Covering a helical face on a RelE/ParE-family toxin

The surface in play is a broad patch on the toxin, built mostly from helices, with one strand and a few loop residues at its edges. It is greasy in the middle, where leucines, isoleucines and aromatic rings lie exposed, and it is ringed by lysines, with a little negative charge at one end. The target is a type II toxin-antitoxin system toxin of the RelE/ParE family from Paenibacillaceae; in bacteria, such toxins are normally held in check by a partner antitoxin. The binder is a minibinder of 69 residues. Everything said here about structure and binding comes from computer prediction, and nothing has been tested at the bench.

Target sequence: MSSESYIQPFIEQMIRNYRVDIRFKQGVLTEDLADYPKGDLKLILKAILKRFKTNSNPHDTVPGWVLHGDLKGAYKIRLLDEGIRIVYRIAEERADVTIVEIYAVGPRKNEMAYQIAKNRKDW
Starting binder sequence: SLEEQKAETIERIRILSYQALGNVFNNMEAEDQGDTEAARFFDNKAQEALSKLKPALKRLKEIEAAMAQ

Co-folded model of the target and the binder:
Amino acid sequence: MSSESYIQPFIEQMIRNYRVDIRFKQGVLTEDLADYPKGDLKLILKAILKRFKTNSNPHDTVPGWVLHGDLKGAYKIRLLDEGIRIVYRIAEERADVTIVEIYAVGPRKNEMAYQIAKNRKDW
Amino acid sequence: SLEEQKAETIERIRILSYQALGNVFNNMEAEDQGDTEAARFFDNKAQEALSKLKPALKRLKEIEAAMAQ
């Protein structure tokens, strides 16, 4: 059983319900998420679900979602009470599914989440 | 070697991170369905994975410190 099978129900729900295939850039699981407590992990998953459950499309020009400068082409999800940011990108659009890659999860403080994402930028 | 120990620890952290995240999701789904027994089961499994992550993260720091000397 591959380690990825543990999150397959979440991945399949996102594909089935929202036609979004969520993937994690190297380091997100082992560095970003590994040190968060259970409650924060739950809120992070809920935030990802909510971003793609609504009519909101990451390609829409919603000003609060769009990143600029060195991270132009990427988007953010804000967990304001927890001070957490999730940085993602539309990696590929296929006829049946949009591939979304999570580049970083981290604190808003000192722009840490954005610095983590910049270190992983490959677009 | 220390390099091999580092790689094994990173892979263990990766596996445990998937386990924690997957069980958190299953807990969320069980709660949404009102299935209290399943919700408790997945909550415990998520906490179990997270409790194993803490020493694995500590081990990784120890290996990295040993490599840096």

In the starting model, two binder helices cover the patch. Leu21, Val24, Phe25 and Met28 on the first helix lie over the target's Ile7, Phe10, Leu41 and Leu45, while the binder's Arg14 pairs with the target's Glu4. On the second helix, Leu50, Leu53 and Leu57 rest near the target's Ala34, Lys38 and Leu41, and the binder's Asp43 pairs with Lys38. Each round makes its edits on the parent, meaning the best design so far, and the parent changes only when a round beats it.

1. Q: Will p.Met28Leu with p.Leu57Val let the binder engage the target more strongly?
A: No, far less strongly, by prediction, so the parent stays. On the first helix, Met28 covers the target's Lys42, Leu45 and Lys46; Leu28 keeps the two lysines but loses Leu45. On the second, Val57 still touches Ala34 but no longer Asp35, though the binder's Lys61 gains a salt bridge there. Both new side chains are smaller and may cover less greasy surface, but the contacts lost look modest for so large a drop.

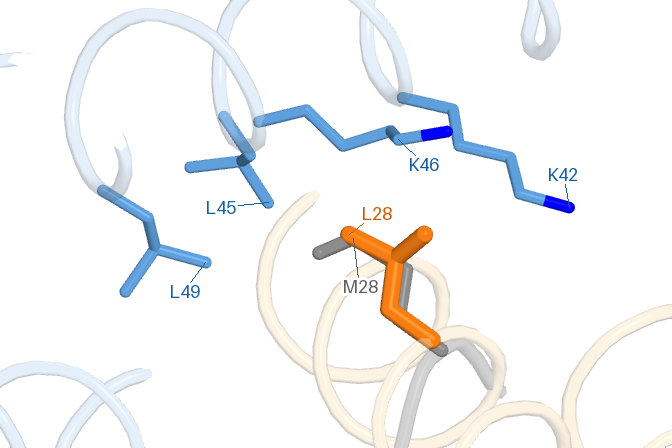
Met28 of the binder (gray) and its replacement Leu28 (orange) beside the target's Lys42, Leu45, Lys46 and Leu49 (blue). Dashes in these pictures mark polar contacts in a single prediction; the text counts only contacts that most of the models share.

2. Q: Does p.Leu21Asn with p.Phe25Tyr strengthen the binding of the binder to the target?
A: No, binding is predicted to get much weaker, and the parent stays. Both residues sit mid-way along the first helix. Leu21 rests on the target's Ile7, Leu41 and Leu45, and Phe25 on Pro9, Phe10 and Gln13. The edited design has no dependable modelled position, so its new contacts can't be read. A polar asparagine is probably a poor match for the greasy surroundings of Leu21, though the two edits can't be separated.

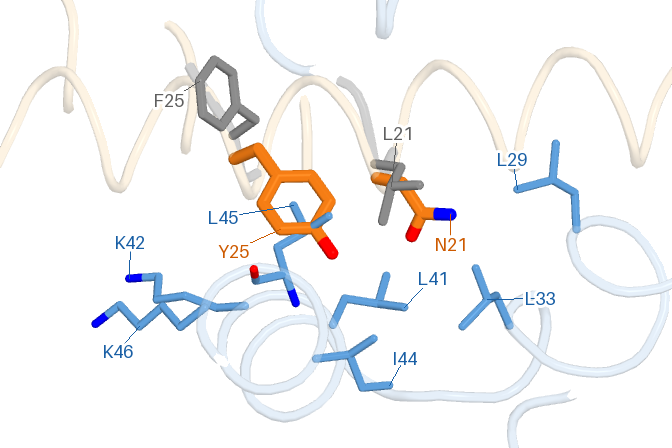
p.Leu21Asn and p.Phe25Tyr, with the edited binder laid onto the parent's pose, near the target's Leu29, Leu33, Leu41, Lys42, Ile44, Leu45 and Lys46.

3. Q: Could you be kind and say whether after p.Leu21Ile with p.Leu57Phe the binder attaches to the target better than before?
A: No, it is predicted to attach much less well, and the parent is unchanged. Ile21 stays in greasy company, touching the target's Ile7, Leu29, Leu33 and Leu45, but it leaves Leu41. Phe57 keeps Ala34 and loses Asp35. Nearby, the binder's Ser17 gives up its hydrogen bond to the backbone of the target's Leu29. Size and polarity hardly change at position 21, so these contacts don't fully explain the fall.

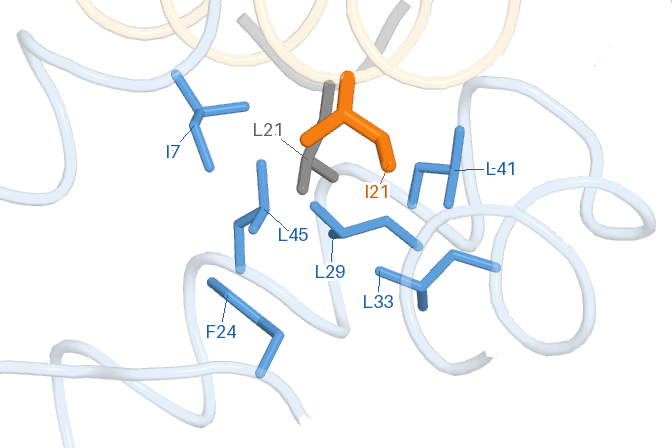
p.Leu21Ile on the binder, with the target's Ile7, Phe24, Leu29, Leu33, Leu41 and Leu45.

4. Q: Does p.Gly22Ala with p.Glu29Gln compromise recognition of the target?
A: No, recognition is predicted to improve, and this design becomes the parent. Gly22, on the first helix, has only a glancing touch with the target's Tyr6 and Ile7; Ala22 settles against Tyr6 and Phe10. Further along, Glu29 is barely in reach of Gln13, whereas Gln29 hydrogen-bonds to the target's Tyr18. The binder's own Tyr18 also gains Phe10 and Phe24, while its Arg14 loses a hydrogen bond to Ser3. The added methyl group plausibly helps fill a greasy spot, but the gain belongs to the pair.

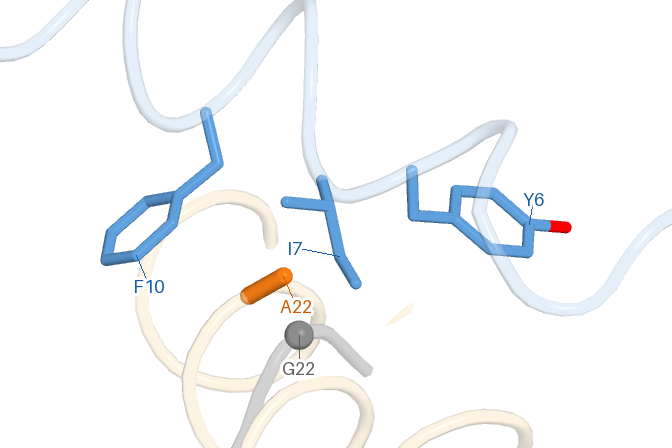
p.Gly22Ala on the binder, beside the target's Tyr6, Ile7 and Phe10.

5. Q: When comparing with the running best, could you kindly tell me if the p.Phe25Val plus p.Leu53Lys version has improved binding to the target?
A: No, predicted binding is on a par, so the parent is kept. Phe25 spans the target's Phe10, Gln13, Met14, Tyr18, Leu45 and Leu49; the smaller Val25 reaches only Met14. On the second helix, Leu53 swaps its packing against Ala34 for a lysine hydrogen bond to the backbone of Leu29. The binder's Glu11 also gains a hydrogen bond to Ser3. New polar contacts may offset the lost aromatic coverage.

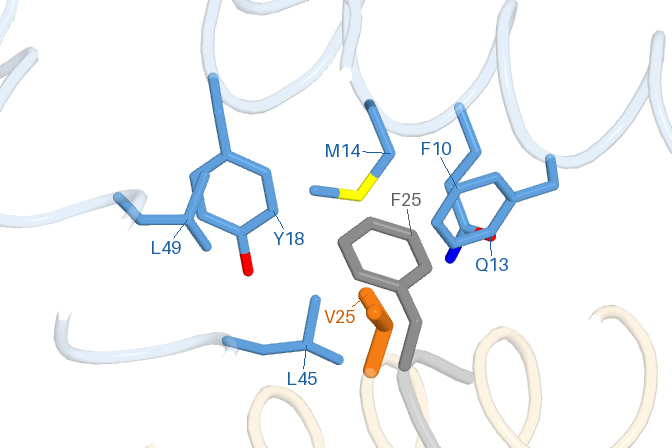
p.Phe25Val on the binder, with the target's Phe10, Gln13, Met14, Tyr18, Leu45 and Leu49.

6. Q: Will p.Leu50Ile with p.Leu57Glu let the binder engage the target more strongly?
A: No, far less strongly, the models predict, and the parent stays. Both residues are on the second helix. Leu50 lies against the target's Lys38 and Leu41, while Ile50 makes only faint contact with Leu29, Thr30 and Leu41. Glu57 trades Ala34 for Gln26 and Thr30, with hydrogen bonds to Thr30 and the backbone of Gly27. The whole binder shifts. Glu57 also ends up close to the target's Glu31, and that like-charge clash may contribute.

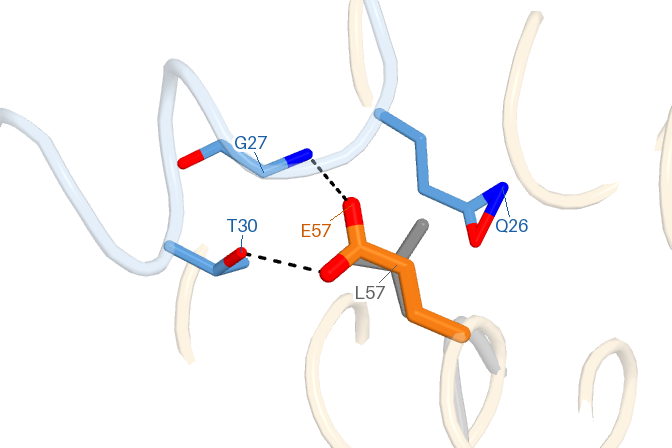
p.Leu57Glu near the target's Gln26, Gly27 and Thr30, with the parent binder laid onto the new pose.

7. Q: Does p.Ser17Lys with p.Phe25Tyr strengthen the binding of the binder to the target?
A: No, binding is predicted to stay about the same, and the parent carries on. On the first helix, Ser17 contacts the target's Leu29 and hydrogen-bonds to its backbone; Lys17 instead bonds to the backbone of Ile22 and lies against Phe24. Tyr25 keeps Gln13 and Tyr18 of the target and adds a hydrogen bond to Asn17, but leaves Phe10, Met14, Leu45 and Leu49. The binder shifts as well. Tyrosine keeps the aromatic ring and adds a polar group, which may let it trade one kind of contact for another.

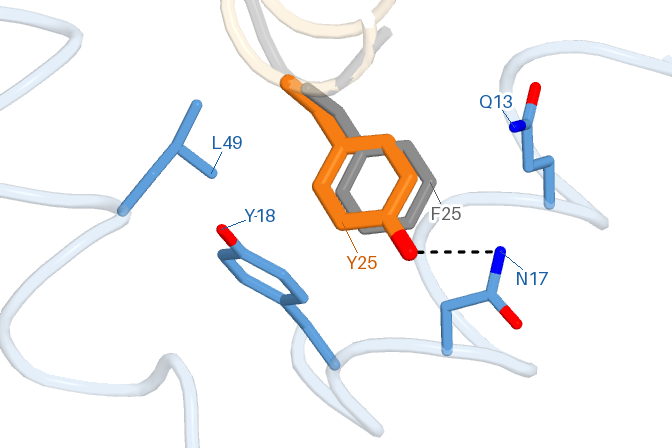
p.Phe25Tyr near the target's Gln13, Asn17, Tyr18 and Leu49, with the parent binder laid onto the new pose.

8. Q: Could you be kind and say whether after p.Tyr18Arg with p.Asp43Tyr the binder attaches to the target better than before?
A: No, it is expected to attach much less well, and the parent stays. The binder's Tyr18, on the first helix, nestles among the target's Ile7, Phe10, Phe24 and Leu29. Asp43, on the second, forms a salt bridge with Lys38. No trustworthy placement emerges for the edited design, so its contacts are unknown. A charged arginine probably suits that greasy pocket badly, but losing the acid at 43 could matter too.

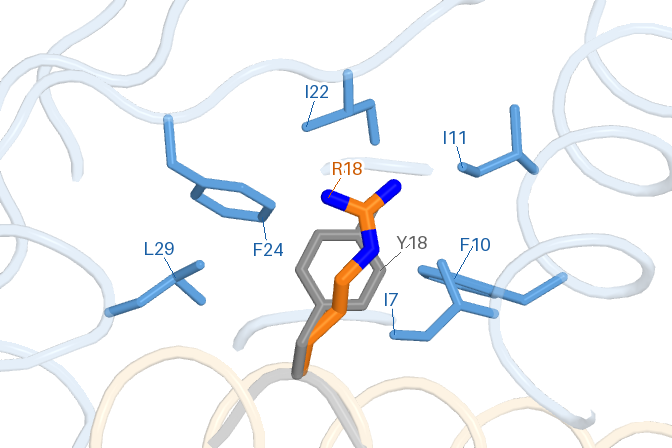
p.Tyr18Arg, with the edited binder laid onto the parent's pose, near the target's Ile7, Phe10, Ile11, Ile22, Phe24 and Leu29.

9. Q: Does p.Leu21Lys with p.Leu50Tyr compromise recognition of the target?
A: Yes, recognition is predicted to be badly compromised, and the parent is retained. In this parent, Leu21 on the first helix packs against the target's Phe24, and Leu50 on the second against Lys38 and Leu41. The edited binder can't be placed with any certainty, so no new contacts can be described. Putting a charge where leucine met an aromatic ring is a likely cost, though the tyrosine may share the blame.

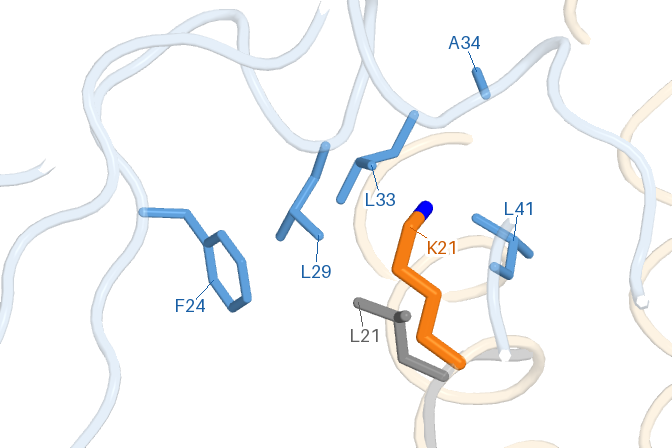
p.Leu21Lys, with the edited binder laid onto the parent's pose, near the target's Phe24, Leu29, Leu33, Ala34 and Leu41.

10. Q: When comparing with the running best, could you kindly tell me if the p.Asn27Phe plus p.Phe42Asp version has improved binding to the target?
A: No, computed binding is on a par, and the parent stays. Asn27, on the first helix, hydrogen-bonds to the target's Lys42; Phe27 rests against that same lysine instead. Position 42, on the second helix, has no steady target contact with either side chain. Elsewhere, the binder's Ile10 gains Thr30 and its Leu50 loses Leu41. Packing against the lysine's carbon chain may make up for the lost hydrogen bond.

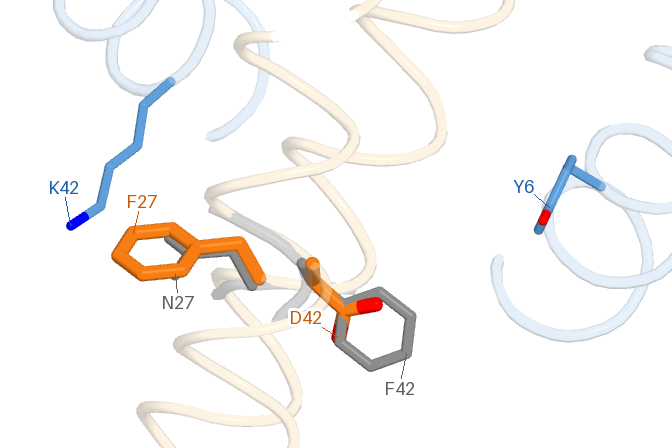
p.Asn27Phe and p.Phe42Asp on the binder, with the target's Tyr6 and Lys42.

11. Q: Will p.Ala46Asn with p.Leu50Gln let the binder engage the target more strongly?
A: No, about as strongly, by prediction, so the parent holds. Both positions are on the second helix. Asn46 touches the target's Lys38 just as Ala46 does. Leu50 gives up Lys38 and Leu41, and Gln50 hydrogen-bonds to the backbone of Tyr36 instead. The binder's Asn27 and Leu53 also lose their contacts with Lys42 and Ala34. At this edge of the patch, a polar bond may stand in for greasy packing.

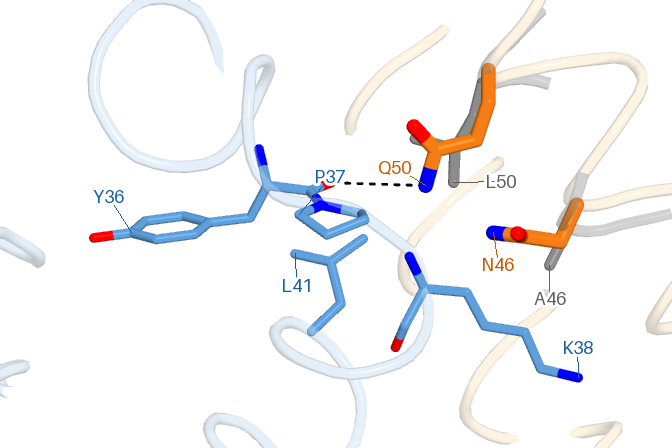
p.Leu50Gln and p.Ala46Asn on the binder, with the target's Tyr36, Pro37, Lys38 and Leu41.

12. Q: Does p.Asn27Gly with p.Phe41Tyr strengthen the binding of the binder to the target?
A: No, predicted binding stays about the same, and the parent remains. Asn27's hydrogen bond to the target's Lys42 disappears, because glycine has no side chain to make it. On the second helix, Phe41 only grazes the target's Tyr6, and Tyr41 has no steady contact. The hydrogen bond from Asn27 therefore seems to add little.

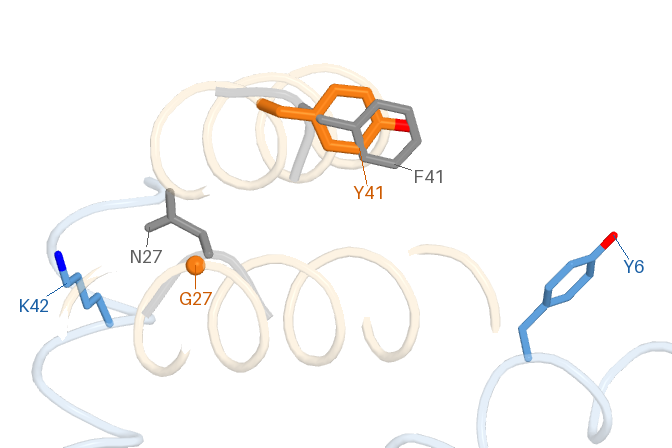
p.Asn27Gly and p.Phe41Tyr on the binder, with the target's Tyr6 and Lys42.

13. Q: Could you be kind and say whether after p.Arg14Asp with p.Leu21Lys the binder attaches to the target better than before?
A: No, much less well, according to the prediction, and the parent stays. Both edits are on the first helix. Arg14 lies over the target's Leu29 and Thr30, while Asp14 touches nothing steadily. Lys21 swaps Phe24 for a hydrogen bond to the backbone of Ile22. The binder shifts, and Val24 gains Leu45, Lys46 and Leu49 while Ser17 loses Leu29. The lysine's new bond may not repay the greasy contact given up, but Asp14 could contribute.

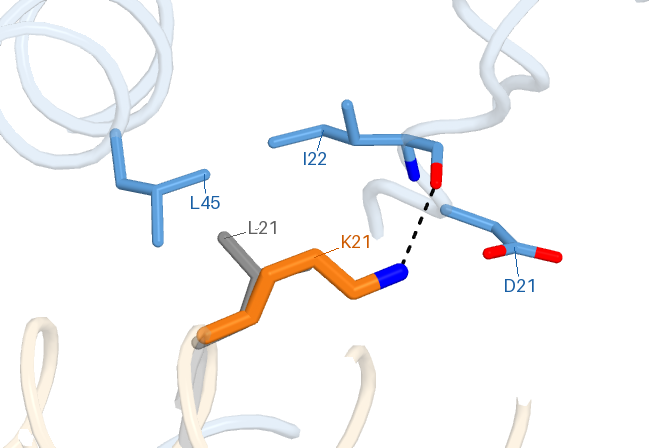
p.Leu21Lys near the target's Asp21, Ile22 and Leu45, with the parent binder laid onto the new pose.

14. Q: Does p.Ile13Asp with p.Ala22Tyr compromise recognition of the target?
A: Yes, recognition is predicted to be severely compromised, and the parent is kept. Both residues are on the first helix. Asp13 still touches the target's Thr30, as Ile13 does. Tyr22 reaches further than Ala22, adding Pro9 and Gln13 to Tyr6 and Phe10. Arg14 of the binder, however, loses Leu29 and Thr30. More contact at 22 clearly doesn't rescue the pair; swapping a greasy residue for a charged one at 13 may be part of the cost.

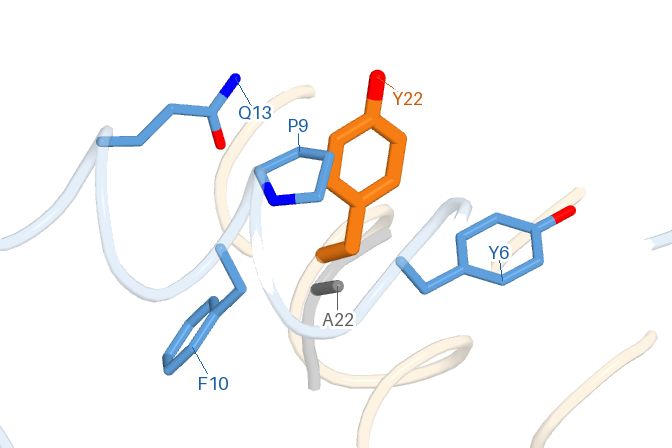
p.Ala22Tyr on the binder, with the target's Tyr6, Pro9, Phe10 and Gln13.

15. Q: When comparing with the running best, could you kindly tell me if the p.Gln19Leu plus p.Ser51Asp version has improved binding to the target?
A: Yes, binding is predicted to have improved, and this design becomes the parent. On the first helix, Gln19 hydrogen-bonds to the backbone of the target's Ser3; Leu19 packs against Phe10 instead. On the second, Ser51 has no steady contact, whereas Asp51 forms a salt bridge with Lys38. The binder shifts, and its Ile13 gains Leu29 while Arg14 loses it. Greasy against aromatic and acid against lysine are both sensible matches, but the two edits share the credit.

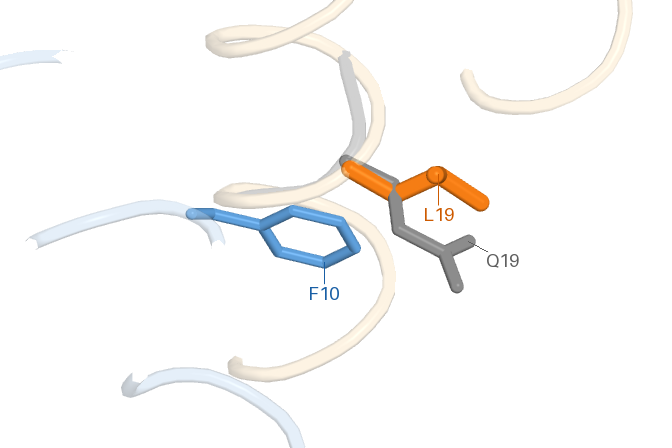
p.Gln19Leu near the target's Phe10, with the parent binder laid onto the new pose.

16. Q: Will p.Glu11Phe with p.Glu31Asp let the binder engage the target more strongly?
A: No, about as strongly, the models suggest, and the parent stays. Near the start of the first helix, Glu11 touches the target's Ser2 and Ser3; Phe11 keeps both and adds Tyr6. Towards the end of that helix, Glu31 pairs with Lys46, but the shorter Asp31 makes no steady contact. The extra aromatic contact may balance the lost salt bridge.

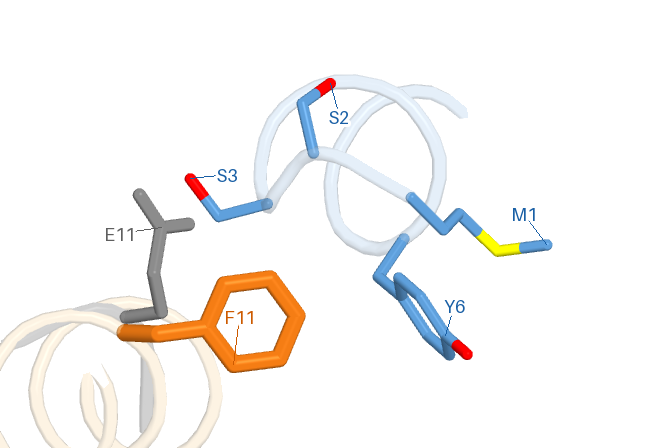
p.Glu11Phe on the binder, with the target's Met1, Ser2, Ser3 and Tyr6.

17. Q: Does p.Tyr18Phe with p.Glu31Thr strengthen the binding of the binder to the target?
A: No, binding is predicted to stay about the same, so the parent stands. The binder's Tyr18 packs against the target's Ile7 and Phe24 and hydrogen-bonds to the backbone of Ile22. Phe18 loses that bond but adds Phe10. Thr31, being uncharged, can't keep the salt bridge with Lys46. The aromatic ring at 18 seems to matter more than its hydroxyl group.

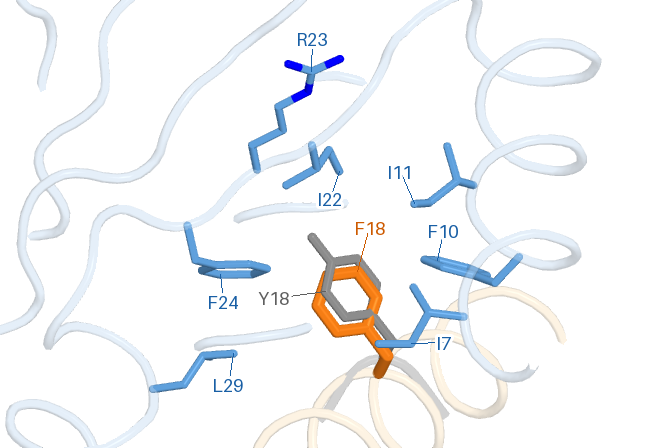
p.Tyr18Phe on the binder, with the target's Ile7, Phe10, Ile11, Ile22, Arg23, Phe24 and Leu29.

18. Q: Could you be kind and say whether after p.Glu11Arg with p.Leu21Lys the binder attaches to the target better than before?
A: No, it is predicted to attach far less well, and the parent is unchanged. On the first helix, Leu21 now spans the target's Met14, Phe24, Leu45 and Leu49. Lys21 keeps only Leu45 and adds a hydrogen bond to the backbone of Ile22. Arg11 leaves Ser2 and Ser3 and just grazes Glu4, and the binder's Ile10 and Ile13 also lose contacts. A charged side chain probably fits this greasy centre poorly, though Arg11 may add to the loss.

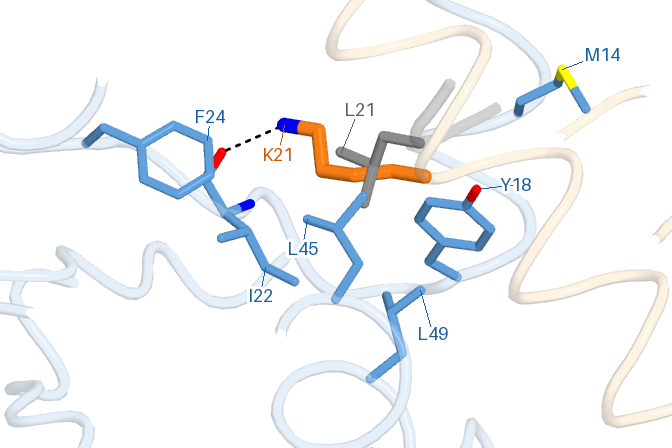
p.Leu21Lys on the binder, with the target's Met14, Tyr18, Ile22, Phe24, Leu45 and Leu49.

19. Q: Does p.Ser17Thr with p.Gln29Glu compromise recognition of the target?
A: No, recognition is predicted to be unaffected, and the parent stays. Thr17, on the first helix, touches the target's Leu29 just as Ser17 does. Gln29 only brushes Asn17 and Tyr18 of the target, while Glu29 hydrogen-bonds to that Tyr18 and pairs with Lys53. Against this, the binder's Leu19 loses Phe10, and its Glu11 comes close to the target's Glu4, a like-charge pairing. These changes may cancel out.

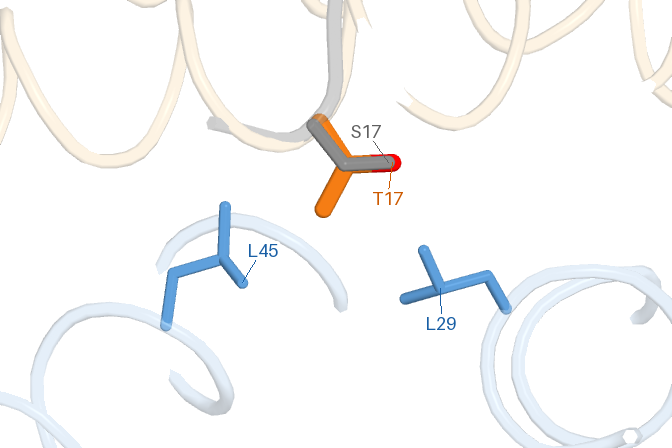
p.Ser17Thr on the binder, with the target's Leu29 and Leu45.

The overall best is the design from round 15, which carries p.Gly22Ala, p.Glu29Gln, p.Gln19Leu and p.Ser51Asp. It is predicted to bind far better than the starting design.

Final binder sequence: SLEEQKAETIERIRILSYLALANVFNNMQAEDQGDTEAARFFDNKAQEALDKLKPALKRLKEIEAAMAQ

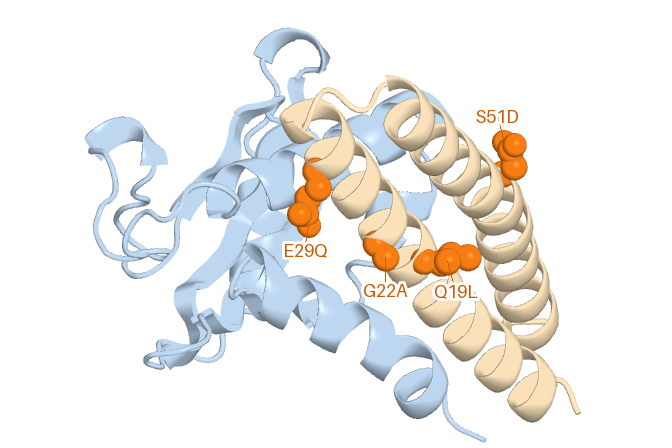
The whole final complex, with the target in pale blue, the binder in pale orange and the side chains that differ from the start as orange spheres.

What does this target want from a binder? The predictions favor a greasy first helix laid across the middle of the patch. Position 21 carries the clearest lesson: leucine there meets Met14, Phe24, Leu45 and Leu49 of the target, and every replacement tried, whether asparagine, isoleucine or lysine, came with a large predicted loss. Each had a partner edit, but lysine failed with three different ones, so a charge here is best avoided.

Around that centre, position 18 favors an aromatic ring, with or without its hydroxyl group, and arginine appears only in a large loss. Position 25 tolerates some variety, since valine and tyrosine each held level in one pairing. Small alanine at 22 and greasy leucine at 19, both facing Phe10, belong to the two improving rounds, though each arrived with a partner.

On the second helix, leucine at 57 looks worth keeping, because valine, phenylalanine and glutamate all appear in large losses, never alone. Position 50 is less clear: glutamine held level, while isoleucine and tyrosine came with large losses. The target's lysines invite acids, and Asp51 facing Lys38 is the best-supported example. Not every polar contact pays, though: the binder's links from Asn27 to Lys42 and from Glu31 to Lys46 could go with little predicted change. Finally, the predictions advise against placing acids near the target's own, such as Glu31, and against trading greasy central contacts for a single hydrogen bond.